Mutation trials on a nanobody against a Prevotella DUF4878 protein

The target was a DUF4878 domain-containing protein from unclassified Prevotella.

Target sequence: MRNILFCAAFGLLAMGCSDKDPRDMAAEAAKAYYDSLMAGGYGFFVDGVYRSDSIPSSYRDQLVVNAKMYVYELKEEHNGVNDIRIVRSSADSVSKVTNVFLMLCFGDSVNEEIVVPMVEKDGKWLMK

Starting nanobody (both chains numbered sequentially): QVQLVESGGGLVQAGDSLRLSCAASGRTFSIDRMAWFRQAPGKEREFVAAIRWSSGRTYYADSVRGRFTISKDNAKNTVNLRMNSLKSEDTAIYYCAAQEAAGGGILGFIFAYVYWGQGTQVTVSS

Modelled complex:
């Protein structure tokens, strides 16, 4: 399908000044991080985790190594991940966390629901 | 707190076998996984194999599956990597890693602390 730019064009005319629902934005971001992780985008996933401080590149490399190992373990235990679906999201105004519920659909037909706490920092949604 | 010492590297011919060993010492009771990674010049460090300490379950990168075997010796706190049918593309520095047990979920796994050995060179000439 090439439903590409027509929706974007409508968005430019009307929605250039409007905000999306933060819960939907958080859910889309959480799914994007996990889709990227399973597709080999380990750095993107690791960089999507909220931190109060910057970290040295050597430590970041360690986290990337761990992400690789995790994905290889999933390949062995569950034949990888076929799909990741947004189930729901809910905002907690007290903690400022939006909890996104994702369904991981494994290659062995087992499904697992996970909760991904998300926070917004400087216009980006990050995992916490 | 945990020290890892690799041994067994060297120069071999394509088709040869080699066995690497990694001895863990120190406060090893918190270690849940041991693994081998490798790094060739100019490349990123890549996963080779892992073994979960409690269950003995093993995991392999596709590039080595069927040729390499990871195993453990509980009595000596040692993991071994038997490398059969070696190829020139297996040439790298091989690093032993030990990962602490962590809380559940992906982020618990990713943030688990990892100890590294100094590495041992494996060179496969054709």
């Amino acid at each position: 399908m090439r439903n590409i730019l027509f929706c974007a064009a409508f968005g430019l005319l009307a929605m250039g000044c409007s905000d999306k629902d933060p819960r939907d934005m958080a859910a889309e971001a959480a799914k994007a991080y996990y889709d990227s992780l399973m597709a080999g985008g380990y750095g993107f996933f690791v960089d999507g985790v909220y931190r109060s401080d910057s970290i040295p590149s050597s430590y970041r490399d360690q986290l990337v190594v761990n992400a690789k190992m995790y994905v290889y373990e999933l390949k062995e235990e569950h034949n990888g991940v076929n799909d990741i679906r947004i189930v729901r999201s809910s905002a907690d105004s007290v903690s400022k966390v939006t909890n996104v519920f994702l369904m991981l659909c494994f290659g062995d037909s087992v499904n697992e629901e996970i909760v991904v706490p998300m926070v917004e920092k400087d216009g980006k949604w990050l995992m916490k | 707190q945990v020290q890892l010492v690799e041994s067994g590297g060297g120069l071999v011919q394509a088709g040869d076998s080699l066995r690497l060993s990694c001895a863990a010492s120190g406060r090893t009771f918190s270690i849940d996984r041991m693994a081998w990674f490798r790094q060739a010049p100019g490349k990123e460090r890549e996963f080779v194999a892992a073994i979960r300490w409690s269950s003995g379950r093993t995991y392999y990168a596709d590039s080595v599956r069927g040729r390499f075997t990871i195993s453990k010796d509980n009595a000596k706190n040692t993991v071994n990597l038997r490398m059969n049918s070696l190829k020139s593309e297996d040439t790298a520095i091989y690093y032993c890693a030990a990962q602490e047990a962590a809380g559940g979920g992906i982020l618990g796994f990713i943030f688990a602390y990892v100890y590294w050995g100094q590495g041992t060179q494996v060179t496969v000439s054709s």

Every structure, gain, loss and unchanged result described here was computed rather than measured.

Trial 1. Ala102Gly + Leu107Met + Phe111Leu was predicted to be advantageous. In the binder's CDR3, Met107 kept leucine's contact with target Phe45 and also reached Val49. The smaller Leu111 gave up Val49 but stayed against target Leu63, which binder Ile110 no longer touched. Position 102 had no steady contact before or after. No single mutation could be credited, and all three were carried forward as the reference, the best design so far.

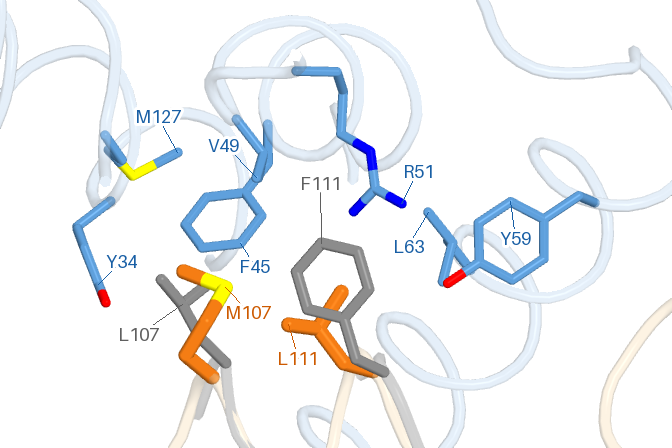
Phe111Leu and Leu107Met near target Phe45, Val49 and Leu63, with old side chains gray, new ones orange and target residues blue. In every panel, a dashed line is a polar contact in that particular model; the text follows the consensus of the predictions, so the two can differ.

Trial 2. Arg57Gly was predicted to be tolerated. The CDR2 arginine had lain against target Glu77 and hydrogen-bonded to the Glu76 backbone. Glycine kept neither contact, suggesting that they contributed little overall. The reference retained Arg57.

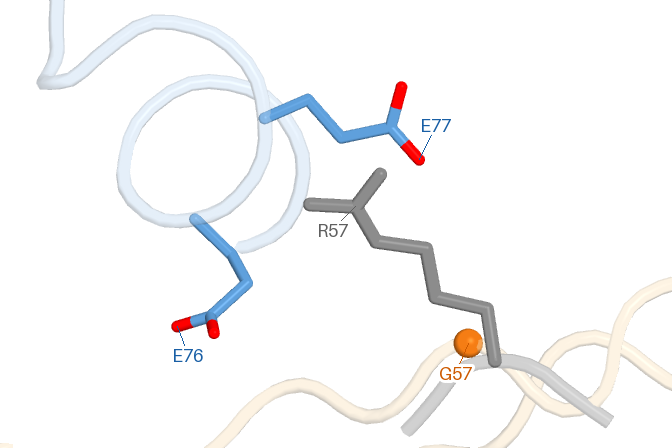
Arg57Gly beside target Glu76 and Glu77.

Trial 3. For Arg33Ile + Ile106Leu + Phe109Ala, the predicted effect was strongly negative. In the reference, CDR1 Arg33 formed a salt bridge with target Glu73. In CDR3, Ile106 contacted target Tyr34, Tyr70 and Ile114, while Phe109 covered Met69, Tyr70 and Glu73. The mutant could not be placed reliably on the target, and the lost charge could not be separated from the altered hydrophobic shapes.

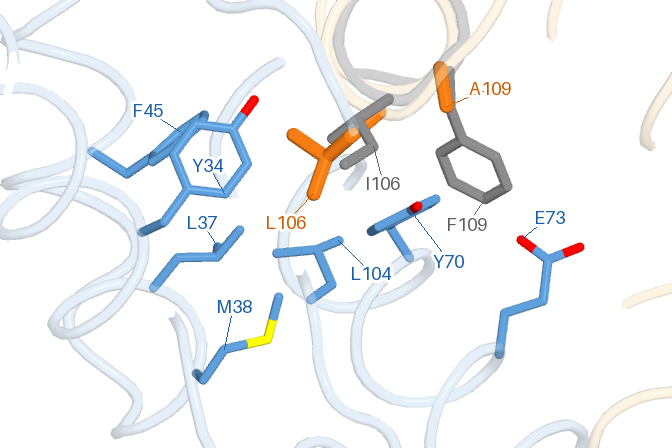
Ile106Leu and Phe109Ala with target Tyr34, Phe45, Tyr70 and Glu73.

Trial 4. Arg33Gly + Arg57Glu + Phe109Leu was predicted to be severely damaging, and no dependable complex emerged. The mutations removed a salt bridge to target Glu73, put an acid at a position facing Glu76 and Glu77, and took an aromatic ring away from Met69 and Tyr70. Charge repulsion may have contributed, but was not isolated.

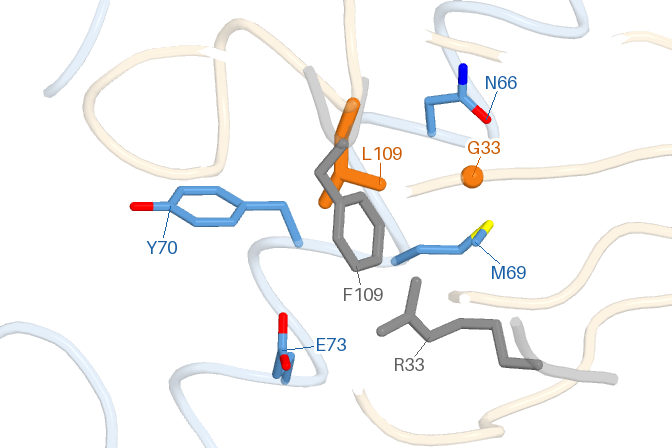
Phe109Leu and Arg33Gly near target Met69, Tyr70 and Glu73.

Trial 5. Phe109Gln had a neutral predicted effect and was not kept. Glutamine stayed against target Tyr70 and replaced the ring's packing against Glu73 with a hydrogen bond. It lost target Met69, which binder framework Phe37 picked up. These new contacts may have compensated for the missing ring.

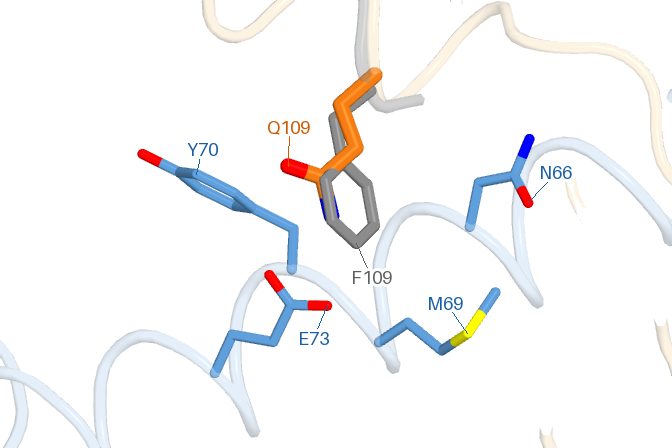
Phe109Gln among target Asn66, Met69, Tyr70 and Glu73.

Trial 6. Arg33Lys + Arg57Pro + Tyr59Arg was predicted to be highly damaging. Binder Tyr59, in CDR2, had rested along target Glu73, Glu76 and Glu77 and hydrogen-bonded to the last, while both arginines engaged the same patch. The mutant's binding arrangement was too uncertain to interpret. Net charge was preserved, so side-chain shape or proline's backbone constraint may have mattered.

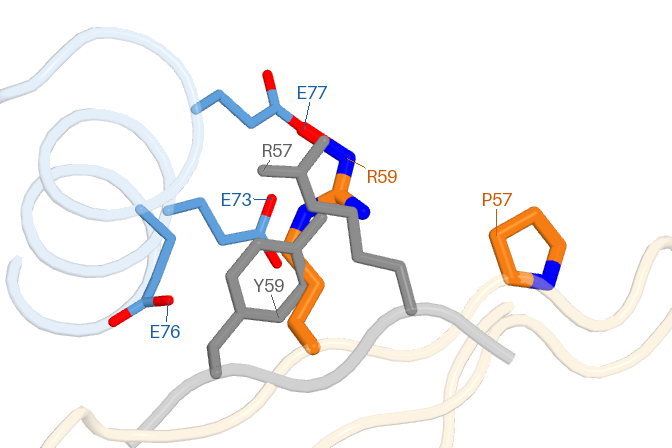
Tyr59Arg and Arg57Pro alongside target Glu73, Glu76 and Glu77.

Trial 7. Gln99Met was predicted to be tolerated. The CDR3 glutamine had hydrogen-bonded to target Asn66 and touched Met69. Methionine packed against both, apparently an even trade of a polar bond for close contact. The reference was unchanged.

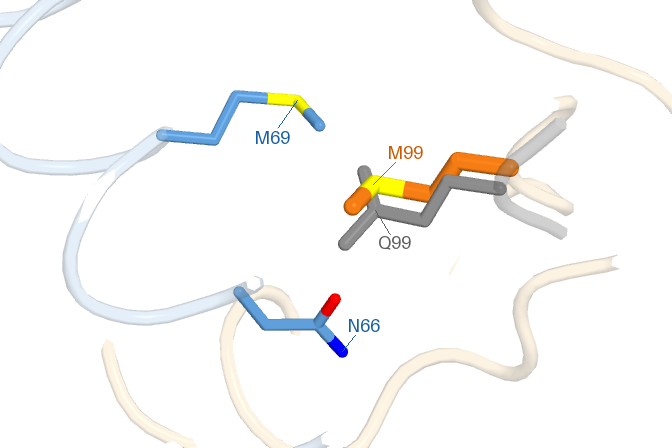
Gln99Met next to target Asn66 and Met69.

Trial 8. With Met107Phe, the predicted effect was negative. The ring kept target Phe45 and Val49 and added Met127, while binder Ile106 and Ile110 gained contacts with target Phe45 and Leu63, respectively. These additions did not explain the decline, although a rigid ring may have fitted less comfortably than an aliphatic chain. Met107 stayed.

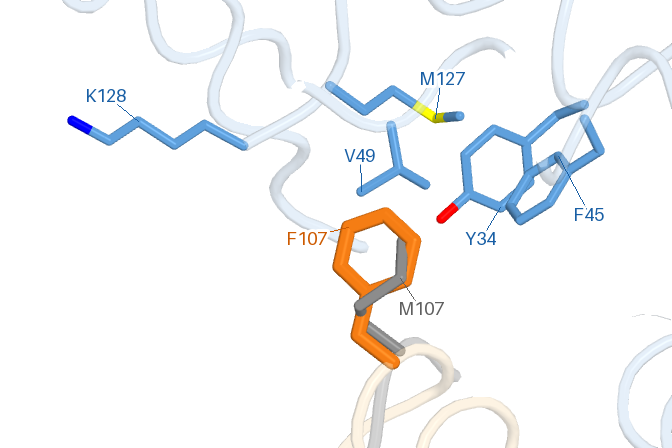
Met107Phe with target Phe45, Val49 and Met127.

Trial 9. Arg33Tyr was predicted to be damaging. Tyrosine still touched target Met69 but offered Glu73 a hydrogen bond in place of a salt bridge, and binder Phe109 lost contact with that glutamate. Binder Arg57 exchanged its bond to the target Glu76 backbone for a salt bridge with Glu77. This apparently did not make up for the charge removed beside Glu73, and Arg33 was retained.

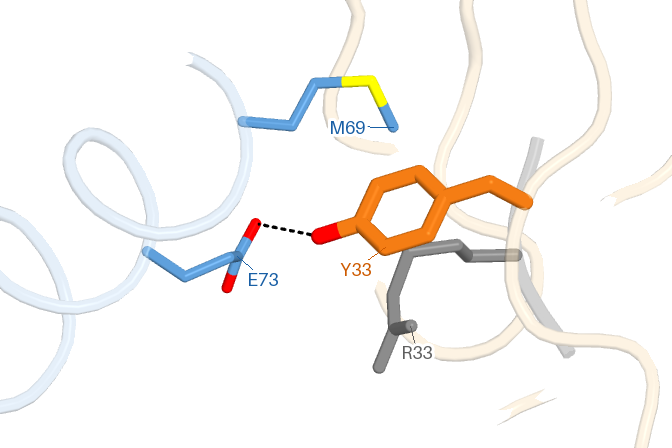
Arg33Tyr beside target Met69 and Glu73.

Trial 10. Tyr113Arg had a positive predicted effect and entered the reference. The CDR3 tyrosine had only grazed target Gln62, and arginine found no steady partner. Elsewhere, binder Arg57 went from packing against target Glu77 to forming a salt bridge with it. Direct contacts at position 113 did not explain the gain, though added positive charge might have suited the target's acidic patch from a distance.

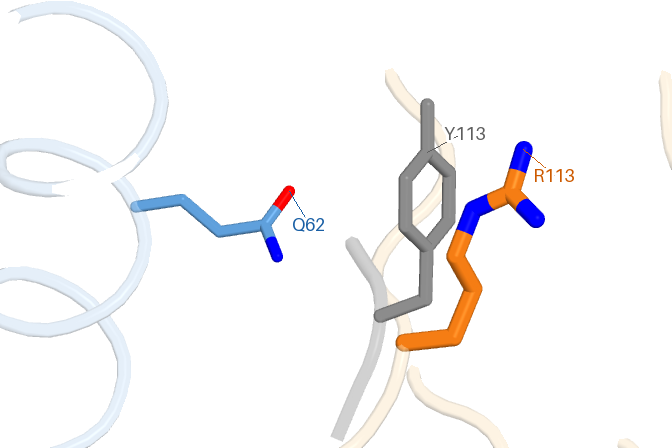
Tyr113Arg near target Gln62.

Trial 11. Leu111Trp was predicted to be severely damaging. In this reference, leucine only brushed target Tyr59, Leu63 and Asn66. Tryptophan pressed against target Val49, Arg51, Tyr59 and Leu63, while binder Arg33 lost its contact with target Met69. The bulky indole may have disturbed how CDR3 sat, despite touching more of the target. Leu111 remained.

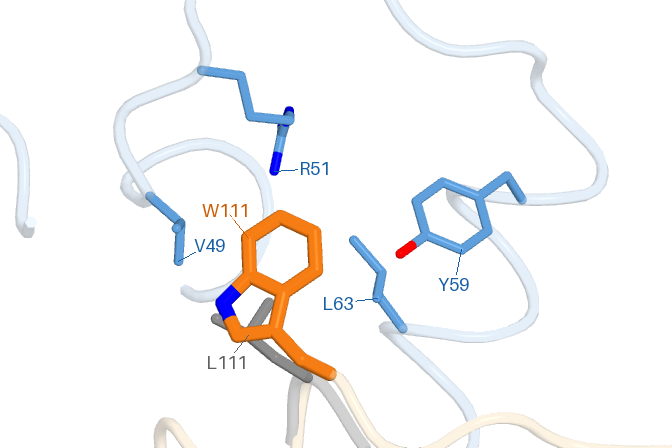
Leu111Trp among target Val49, Arg51, Tyr59 and Leu63.

Trial 12. Ile110Thr had a large negative predicted effect. This CDR3 isoleucine had nestled against target Phe45 and Ala67, with its backbone hydrogen-bonded to Asn66. The threonine variant gave no trustworthy model of the complex. A shorter, polar side chain probably could not serve as the same hydrophobic anchor.

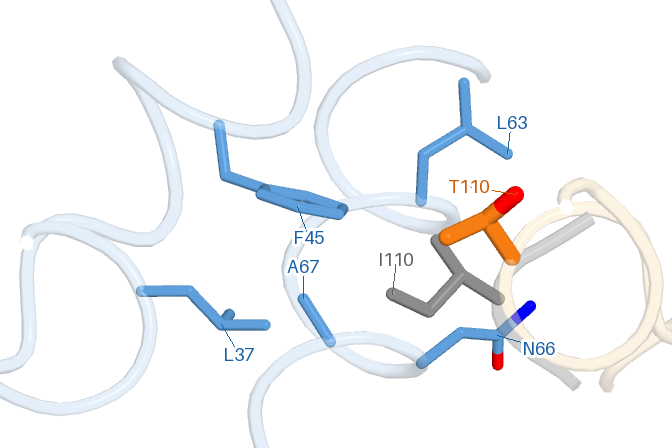
Ile110Thr with target Leu37, Phe45, Asn66 and Ala67.

Trial 13. Ala35Arg was predicted to be highly advantageous and joined the reference. The CDR1 alanine had scarcely reached target Met69, whereas arginine lay against it and formed a salt bridge with Glu73. Its long chain and charged tip seemed well matched to these nonpolar and acidic neighbours. Binder Tyr59 and the Tyr60 backbone also engaged target Tyr72, and Arg57 regained packing against Glu77. In exchange, binder Arg33 left Met69, and Arg45 and Arg57 lost hydrogen bonds to target Lys68 and Glu76, respectively.

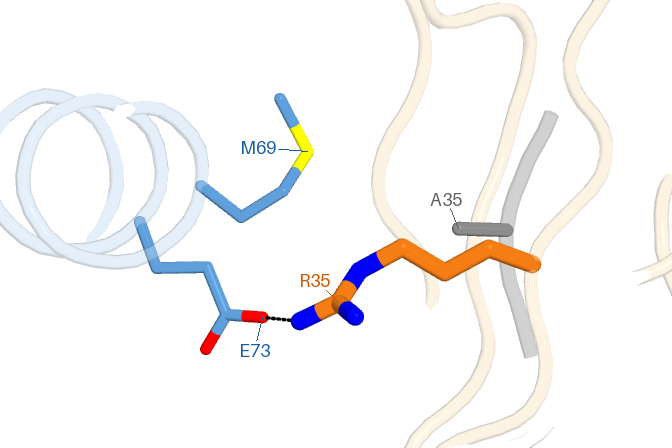
Ala35Arg next to target Met69 and Glu73.

Trial 14. For Phe109Leu alone, the predicted effect was strongly negative. Leucine kept target Tyr70 but lost Met69. Binder Ile110 shifted its packing from target Asn66 to Tyr70, and binder Arg52 lost its salt bridge to Glu73. Since glutamine had been tolerated in an earlier reference, a ring was not always required. Leucine perhaps offered neither the ring's coverage nor glutamine's compensating hydrogen bond. Phe109 was kept.

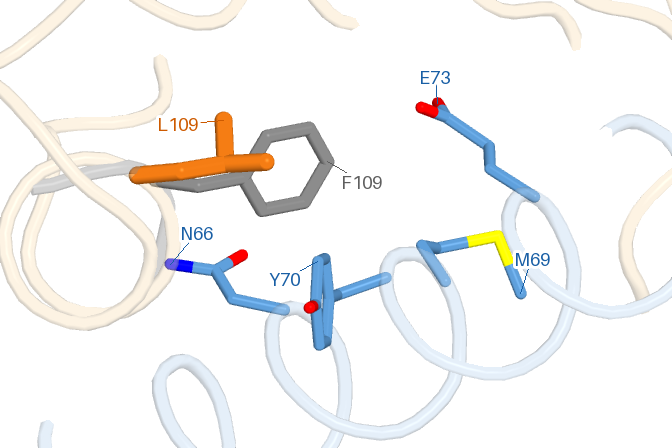
Phe109Leu alongside target Asn66, Met69, Tyr70 and Glu73.

Trial 15. Val114Leu was predicted to be tolerated but was not adopted. The longer CDR3 side chain kept target Gln62 and added Val65. Binder framework Trp116 moved to Val65, giving up its packing and hydrogen bond with Gln62, and Ile110 lost packing against target Asn66. Gains and losses appeared to cancel.

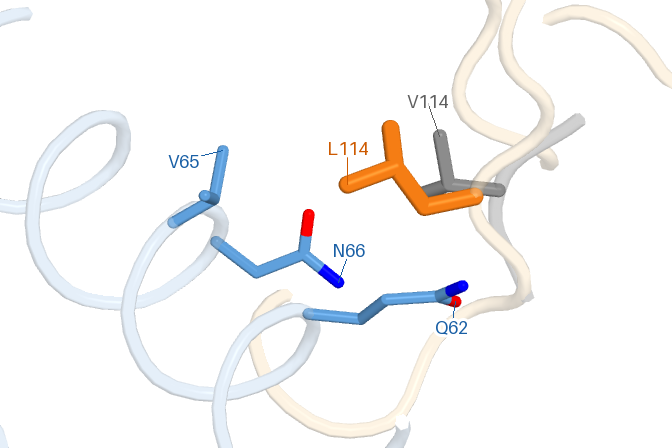
Val114Leu near target Gln62, Val65 and Asn66.

Trial 16. Arg33Leu + Arg52Ile + Leu111Tyr was predicted to be highly damaging. Both arginines had formed salt bridges with target Glu73, and CDR2 Arg52 with Glu77 as well, but their replacements made no steady contact. Binder Arg35 also lost its bridge to Glu73, and framework Phe37 and Phe47 lost target Met69 and Tyr72, respectively. Tyr111 kept target Leu63, reached Val49 and hydrogen-bonded to Arg51. The broken charge network was a likely cause, though extra bulk at 111 may also have hurt.

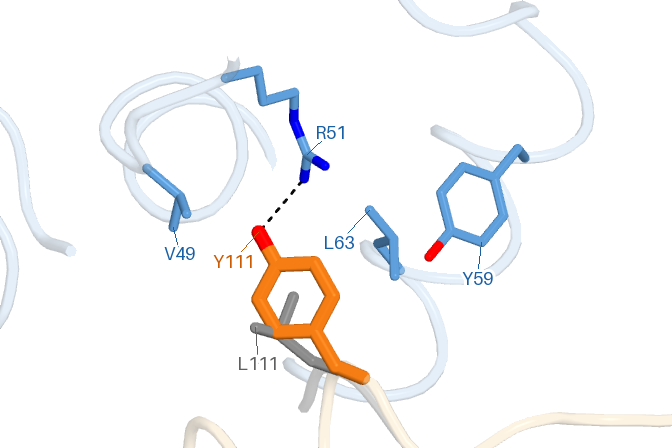
Leu111Tyr with target Val49, Arg51, Tyr59 and Leu63.

The best design was the reference from trial 13, carrying Ala35Arg + Ala102Gly + Leu107Met + Phe111Leu + Tyr113Arg. Relative to the start, the combined predicted effect was strongly positive, and the interface was modelled with confidence.

Final sequence: QVQLVESGGGLVQAGDSLRLSCAASGRTFSIDRMRWFRQAPGKEREFVAAIRWSSGRTYYADSVRGRFTISKDNAKNTVNLRMNSLKSEDTAIYYCAAQEAGGGGIMGFILARVYWGQGTQVTVSS

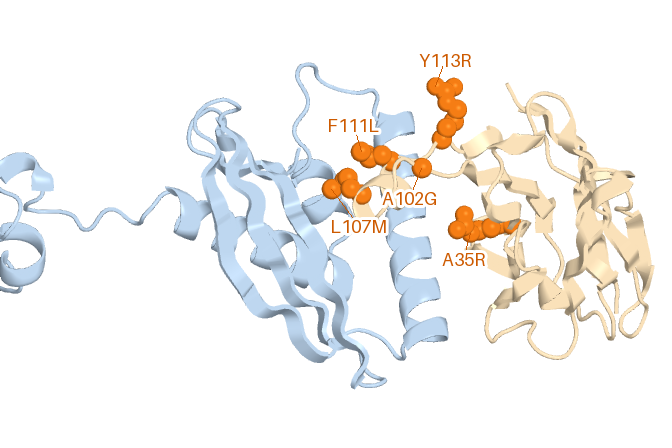
The final complex, with the target pale blue, the binder pale orange and side chains that differ from the start as orange spheres.

Against the target's acidic helix, the predictions favored arginines at binder positions 33, 35 and 52, converging on Glu73, with Arg52 also reaching Glu77. Binder Tyr59 lay along this patch and Arg65 paired with target Glu76, although neither was tested alone. Arg57 was dispensable when tried, while arginine at 113 helped without direct contact.

On the target's hydrophobic surface, the predictions favored binder Ile110 against Leu37, Phe45 and Ala67, with the backbones of 110 and 112 bonded to target Asn66. Around that anchor sat binder Ile106, a flexible Met107 and a compact Leu111. Position 109 suited phenylalanine over target Met69 and Tyr70, with glutamine a possible alternative. The predictions argued against removing positive charge near target Glu73, and against threonine at binder position 110, leucine at 109, phenylalanine at 107 and tryptophan at 111, even though the last two made more contacts.